Designing an antibody Fv against a MoaD/ThiS family protein

The target is a MoaD/ThiS family protein from Allomuricauda: MYQTICSGAFHLTAQKQIKKEQMKVTIKYFGLVAEAADKYEEVLELNGALIASELKAQCLNGLSIADKDSVQIAVNQNLDDTTTIKDGDEVALLPPFAGG

The starting Fv, numbered sequentially along each chain: VH: EVQLVESGGGLVQPGGSLRLSCAASGFTFSDYLMHWVRQAPGKGLEWVASIVIMIDVKSYADSVKGRFTISADTSKNTAYLQMNSLRAEDTAVYYCARADIPLIPGVPLEPPGTYWGQGTLVTVSS VL: DIQMTQSPSSLSASVGDRVTITCRASQSIYNNLAWYQQKPGKAPKLLIYSASTLQSGVPSRFSGSRSGTDFTLTISSLQPEDFATYYCQQQGIATGGTFGQGTKVEIK

Predicted complex (target, then binder):
Amino acid sequence: MYQTICSGAFHLTAQKQIKKEQMKVTIKYFGLVAEAADKYEEVLELNGALIASELKAQCLNGLSIADKDSVQIAVNQNLDDTTTIKDGDEVALLPPFAGG
Amino acid sequence: EVQLVESGGGLVQPGGSLRLSCAASGFTFSDYLMHWVRQAPGKGLEWVASIVIMIDVKSYADSVKGRFTISADTSKNTAYLQMNSLRAEDTAVYYCARADIPLIPGVPLEPPGTYWGQGTLVTVSS
Amino acid sequence: DIQMTQSPSSLSASVGDRVTITCRASQSIYNNLAWYQQKPGKAPKLLIYSASTLQSGVPSRFSGSRSGTDFTLTISSLQPEDFATYYCQQQGIATGGTFGQGTKVEIK
Repeated sequence: MYQTICSGAFHLTAQKQIKKEQMKVTIKYFGLVAEAADKYEEVLELNGALIASELKAQCLNGLSIADKDSVQIAVNQNLDDTTTIKDGDEVALLPPFAGG
Repeated sequence: EVQLVESGGGLVQPGGSLRLSCAASGFTFSDYLMHWVRQAPGKGLEWVASIVIMIDVKSYADSVKGRFTISADTSKNTAYLQMNSLRAEDTAVYYCARADIPLIPGVPLEPPGTYWGQGTLVTVSS
Repeated sequence: DIQMTQSPSSLSASVGDRVTITCRASQSIYNNLAWYQQKPGKAPKLLIYSASTLQSGVPSRFSGSRSGTDFTLTISSLQPEDFATYYCQQQGIATGGTFGQGTKVEIK
């Protein structure tokens, strides 16, 4: 198996370009959402632009939650599921709650 | 053991201001969502505002947006409702209430029952 | 704000009657609905949350159900202590916790 100097340089350049397109967001999971996800917090690396509702769908995908549509999303303390997710955002996934 | 005690109600003229307090004890204050709910004399319940204390996420009824501010001070285990530009229709008994189910994973469920304070009366009249 | 339309505003019933109270949400709220009982001079008491889950300590004669944006509280056999005013509340954080107008259940 042989690689030339040109081939090695090409692979390095492609890897740098892929990393530059990633954004990082902090996701906090609350209540039954945290139990289903088996985590309280993570940093996600995302490719491309997302709105909050799309990020919610991505984070909840595959989780054993009976009513995923009732989970609410806050972005930087704002409950707006239409806002565009930006690099460095802090996101909270909040379960529905009972009582007062 | 869980107690919520409202204070700060009173008589105020239209256009005036009041700050209500809700002193909490018997639970980990920052783990919960807190509400302010009001009830005008002889009328139904009206939700006013909510706060997710741990992350400072706030919501307001349309009738009070821009005039009322909910807040919490975790060092004092106290929630507040700052009411400005008061109107006659704001006259009510104001309750604070805690959600029964905590927002934090792994916190044990509390004994049954919604926890409400006894209310504090706000009267807005000339 | 989400509008919660509760009906009827009052009803008269006898001990042993089946009582049905309804709330309609102005938009989908999923199962995020609670039912409360309030007696004069007292703070409200939670009966049902998540549309159909009975709060601990509440008698099994109380039940809740959902069909789309329509929610129903049923008391299967009314007891003397059930004469009170009942409220529904939607419980979304972003949409607030708006209440229905209330239903007063009175002795016939």

All structures and binding outcomes here are computed predictions, not measurements.

1. The first mutant pairs heavy-chain Pro105→Trp with light-chain Tyr30→Arg. The proline, in CDR-H3, rests against target Ala34 and Tyr40, while the tyrosine, in CDR-L1, meets target Asp67 and Asp69. Computed binding goes down, so the starting Fv remains the working design. The mutant cannot be placed reliably on the target, though tryptophan may be too bulky for the proline's niche.

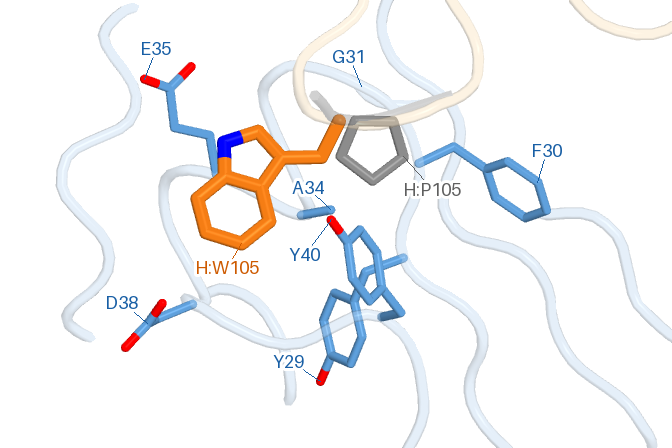
Heavy-chain Pro105→Trp near target Ala34 and Tyr40, with the old side chain gray, the new one orange and target residues blue. Only one of the repeated predictions is pictured each time, with dashes for its possible hydrogen bonds; some don't hold up in repeat predictions, and the text doesn't count them.

2. Heavy-chain Gly106→Tyr comes with light-chain Ile93→Phe. The glycine grazes target Glu35. The isoleucine, in CDR-L3, contacts target Leu79, Leu94 and Phe97, and its backbone hydrogen-bonds to target Gln72. The result is a predicted gain, and both changes are kept. Phe93 lies against Gln72, while Tyr106 finds no lasting partner, so the contacts do not readily explain the gain.

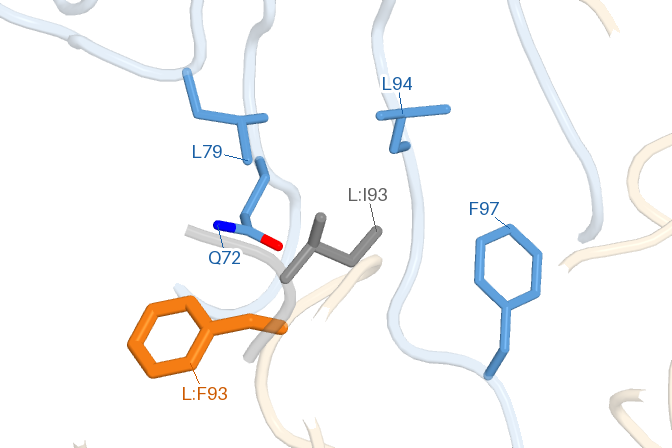
Light-chain Ile93→Phe among target Gln72, Leu79, Leu94 and Phe97.

3. Next are heavy-chain Ile55→Thr and light-chain Gln89→Tyr/Gln91→Phe/Gly92→Phe. Ile55, in CDR-H2, leans on target Phe30. Gln91 contacts target Phe97 and Ala98 and hydrogen-bonds to the target's Gly99 backbone, while Gln89 and Gly92 make only glancing contact. The calculation strongly disfavors the mutant. No dependable pose emerges, but the added rings may crowd the target's C-terminal tail.

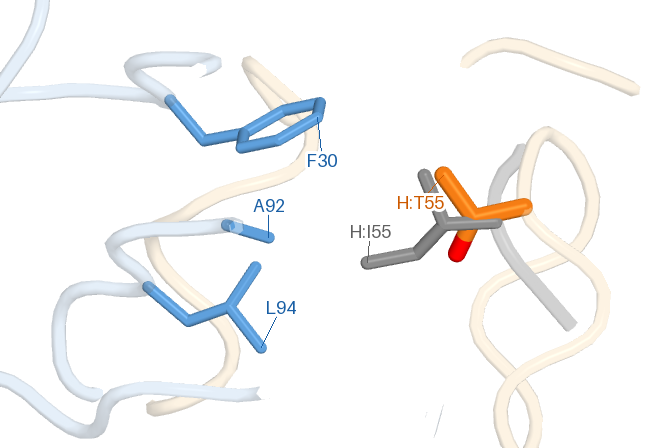
Heavy-chain Ile55→Thr, overlaid on the working design's pose, near target Phe30, Ala92 and Leu94.

4. Heavy-chain Asp100→Asn/Leu103→Gly/Ile104→Asn joins light-chain Tyr30→Phe. Asp100 and Leu103 form backbone hydrogen bonds with target Ala98 and Gly31, respectively. Leu103 also touches target Phe97, Ile104 brushes target Gly31, and Tyr30 meets target Ala66 and Asp67. This mutant is predicted to bind worse. Its placement is uncertain; glycine at 103 could remove hydrophobic contact and loosen CDR-H3.

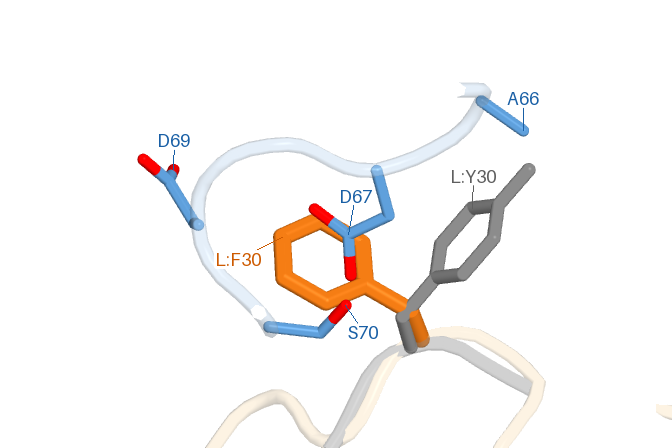
Light-chain Tyr30→Phe, overlaid on the working design's pose, near target Ala66 and Asp67.

5. The heavy chain takes Val52→Thr/Asp100→Tyr/Leu103→Met/Pro105→Gly. Val52 sits against target Leu94, Asp100 and Leu103 make the backbone bonds just described, and Pro105 touches target Ala34, Glu35 and Tyr40. A large predicted loss follows. With no trustworthy structure, one can only suggest that swapping rigid proline for flexible glycine helps unsettle the loop.

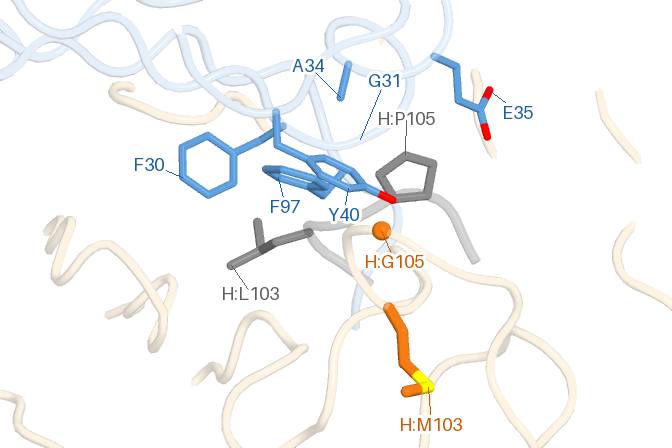
Heavy-chain Leu103→Met/Pro105→Gly, overlaid on the working design's pose, near target Gly31, Ala34, Tyr40 and Phe97.

6. This mutant carries heavy-chain Ile55→Gly/Asp56→Glu/Ile101→Thr/Pro105→Asp. Ile55 and Pro105 cover target Phe30 and the Ala34 patch, Asp56 skims target Gln77, and Ile101 skims target Phe97 and Ala98. The modelled interaction gets much weaker. New contacts cannot be assigned, but stripping nonpolar side chains from both loops is a plausible cause.

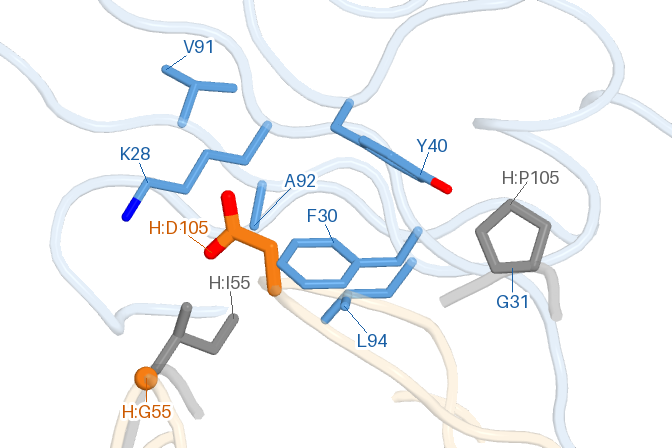
Heavy-chain Ile55→Gly/Pro105→Asp, overlaid on the working design's pose, near target Phe30, Tyr40 and Leu94.

7. Light-chain Phe93→His alone replaces the ring resting on target Gln72. Computed binding is about the same, and phenylalanine stays. Histidine keeps the Gln72 contact, and light-chain Thr95 now reaches target Leu79. A smaller, more polar ring apparently does a similar job here.

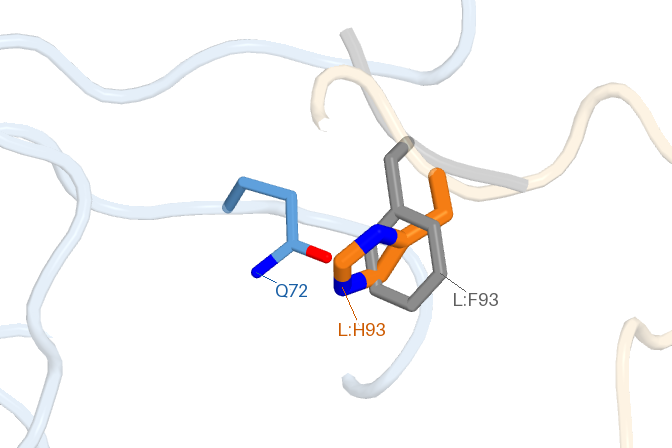
Light-chain Phe93→His beside target Gln72.

8. Heavy-chain Ile55→Asn/Ala97→Asn/Asp100→Thr alters residues that touch target Phe30, Gly100 and Ala98, respectively. Computed binding goes down sharply. The complex is too uncertain to inspect, but polar asparagine may be a poor partner for Phe30, and a larger residue at heavy-chain 97 may obstruct the tip of the target's tail.

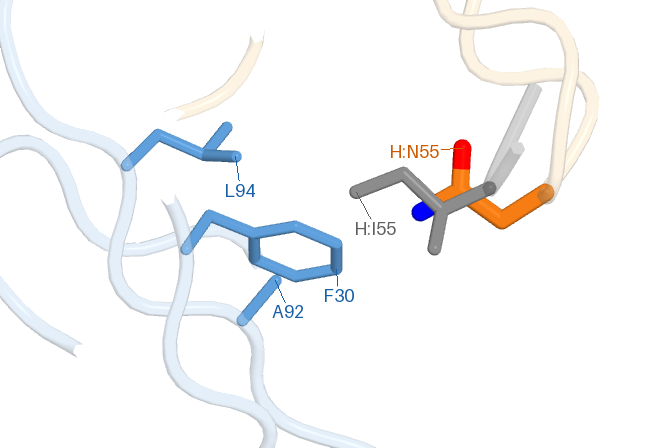
Heavy-chain Ile55→Asn, overlaid on the working design's pose, near target Phe30, Ala92 and Leu94.

9. Heavy-chain Leu33→Pro accompanies light-chain Asn32→Ser/Phe93→Trp. Leu33, in CDR-H1, just reaches target Phe97, while Asn32 contacts target Pro96 and Phe93 contacts target Gln72. Predicted binding is essentially unchanged, so the working design stands. Trp93 spans Gln72 and Phe97, but Pro33 has no stable contact and Ser32 only faint ones. Heavy-chain Leu103 trades its bond to target Gly31 for contact with target Phe30 and Pro95. These shifts may cancel out.

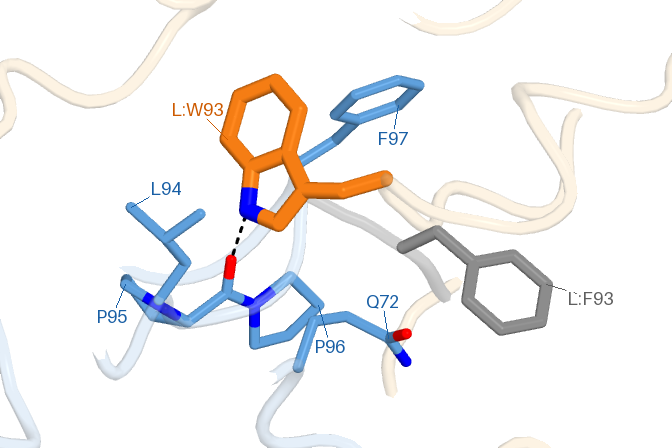
Light-chain Phe93→Trp with target Gln72, Pro96 and Phe97.

10. Heavy-chain Arg98→Ala shortens a residue at the base of CDR-H3 that has no consistent contact with the target. The mutant is predicted to bind far worse and has no reliable pose. Direct contacts cannot explain this. Arginine here often braces CDR-H3 in antibodies, so the loop may depend on it for its shape.

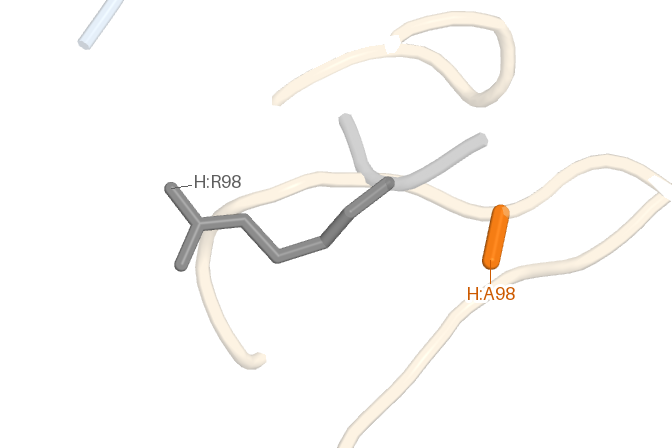
Heavy-chain Arg98→Ala, with no target residue close enough to draw.

11. Heavy-chain Asp100→Asn/Leu109→Asp is combined with light-chain Gly92→Thr. Asp100 bonds through its backbone to target Ala98, Leu109 has no regular partner, and Gly92 grazes target Ser70 and Pro96. The calculation favors this mutant, which becomes the working design. Thr92 settles against Ser70, and heavy-chain Ala99 and Leu103 pick up target Phe97 and Phe30, respectively. Asn100 only brushes target Gly99, and Asp109 remains unengaged. Threonine may fill a small gap, though its effect is not isolated.

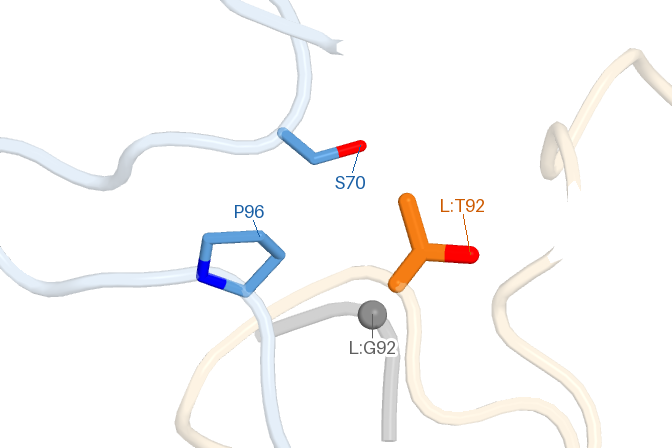
Light-chain Gly92→Thr beside target Ser70 and Pro96.

12. Heavy-chain Thr114→Arg changes a CDR-H3 residue with no persistent target contact. The modelled interaction gets stronger, and the change is carried forward. Arginine finds no steady partner either, but heavy-chain Tyr106 now touches target Glu35 and hydrogen-bonds to it through its own backbone, while heavy-chain Ala99 leaves target Phe97. The effect is probably indirect, through a shift in the loop.

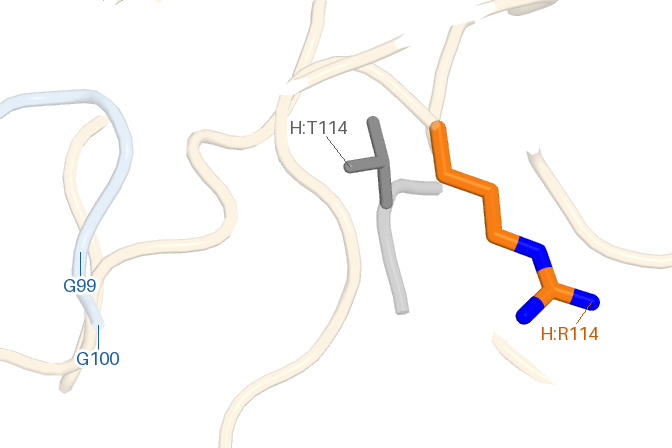
Heavy-chain Thr114→Arg with target Gly99 and Gly100.

13. Heavy-chain Pro105→Gly is paired with light-chain Tyr30→His. The proline nestles among target Gly31, Ala34, Glu35 and Tyr40, and the tyrosine touches target Asp67. The outcome is a large predicted loss. Light-chain His30 and Asn32 gain hydrogen bonds to Asp67, but Gly105 loses the proline's contacts, and the backbone bonds from heavy-chain Ile55 to target Gln77 and heavy-chain Tyr106 to target Glu35 disappear. Losing proline's fit and stiffness likely outweighs the new bonds.

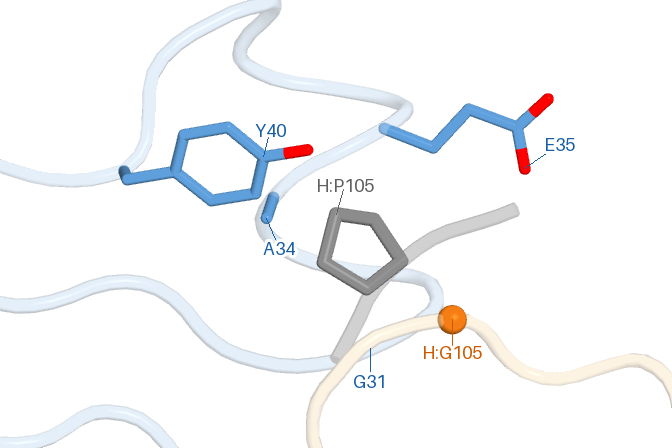
Heavy-chain Pro105→Gly among target Gly31, Ala34, Glu35 and Tyr40.

14. Light-chain Phe93→Asp replaces a residue that now contacts target Ser70 and Gln72 and shares a backbone hydrogen bond with target Phe97. Computed binding goes down steeply. Aspartate retains only the Gln72 contact, and heavy-chain Ile101 loses touch with target Ala98. Since histidine is tolerated here, the likely problem is the negative charge or the missing ring rather than polarity itself.

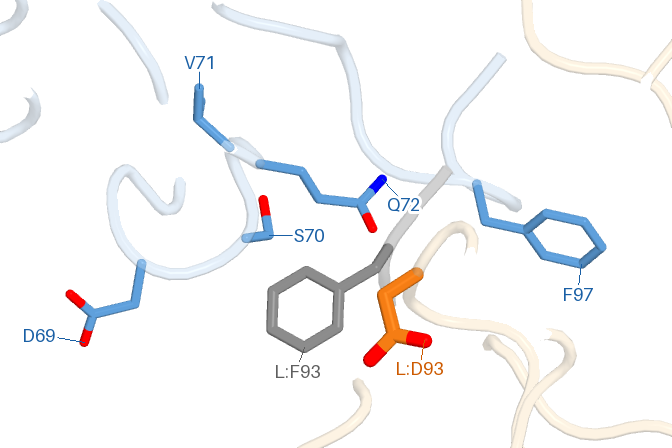
Light-chain Phe93→Asp near target Asp69, Ser70, Gln72 and Phe97.

15. Heavy-chain Asp56→Asn/Pro102→Asp/Asp109→Leu/Arg114→Thr includes two returns to starting residues. Asp56 skims target Gln77, and the others have no stable target contact. The mutant is predicted to bind better, and all four changes are kept. Asn56 hydrogen-bonds to Gln77, as does the backbone of heavy-chain Lys58. Asp102 contacts target Gly31 and Pro95 and hydrogen-bonds to the backbone of target Leu32. Leu109 stays unengaged, Thr114 grazes target Gly100, and some contacts lapse, including light-chain Phe93 with target Gln72. The new hydrogen bonds plausibly drive the gain, but no single change can be credited.

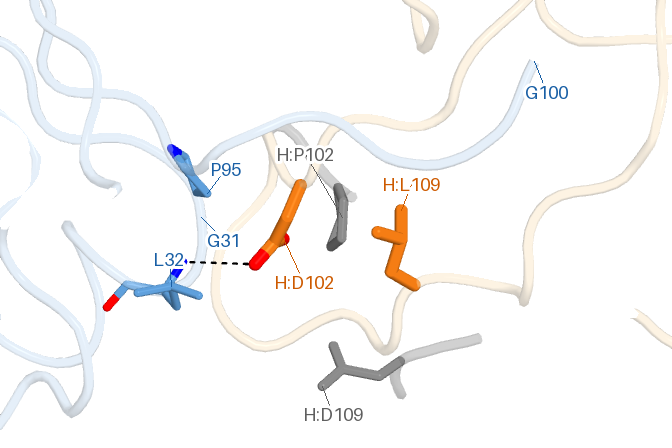
Heavy-chain Pro102→Asp/Asp109→Leu with target Gly31, Leu32, Pro95 and Gly100.

Mutant 15 is the best design overall and is predicted to bind far better than the start. It carries heavy-chain Asp56→Asn/Asp100→Asn/Pro102→Asp/Gly106→Tyr and light-chain Gly92→Thr/Ile93→Phe.

Its sequence: VH: EVQLVESGGGLVQPGGSLRLSCAASGFTFSDYLMHWVRQAPGKGLEWVASIVIMINVKSYADSVKGRFTISADTSKNTAYLQMNSLRAEDTAVYYCARANIDLIPYVPLEPPGTYWGQGTLVTVSS VL: DIQMTQSPSSLSASVGDRVTITCRASQSIYNNLAWYQQKPGKAPKLLIYSASTLQSGVPSRFSGSRSGTDFTLTISSLQPEDFATYYCQQQTFATGGTFGQGTKVEIK

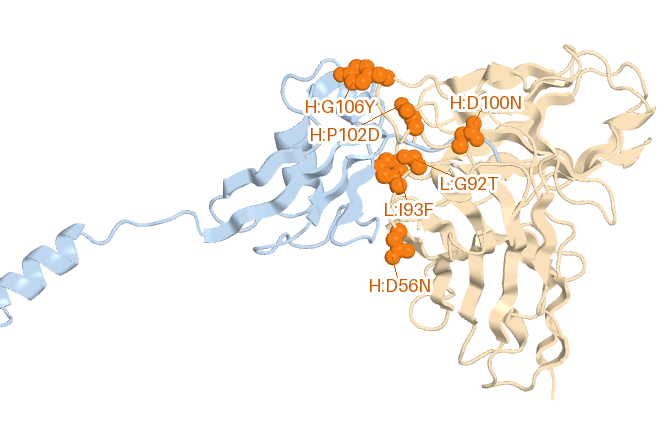
The final complex, with the target pale blue, the binder pale orange and side chains that differ from the start as orange spheres.

The predictions favor a binder that encloses the target's tail, Pro96 to Gly100. Heavy-chain Leu33 and His35 and light-chain Gln91 surround target Phe97, while heavy-chain Asn100 and Trp116 and light-chain Tyr36 and Gln91 hydrogen-bond to the tail's backbone.

Elsewhere they favor nonpolar contacts flanked by hydrogen bonds. In the heavy chain, that means Ile55 on target Phe30 and Leu94, Val57 on target Ala74 and Leu79, and a compact, rigid Pro105 on target Ala34 and Tyr40. Beside these, short polar side chains at 56 and 102 engage target Gln77 and the Leu32 backbone. In the light chain, a ring suits position 93, and a modest threonine fits at 92.

The clearest changes to avoid are alanine at heavy-chain 98 and aspartate at light-chain 93, each a large predicted loss on its own. Every mutant replacing heavy-chain Ile55, heavy-chain Pro105 or light-chain Tyr30 is also disfavored, as is the one loading light-chain 89, 91 and 92 with rings, although these changes are only tested in combination.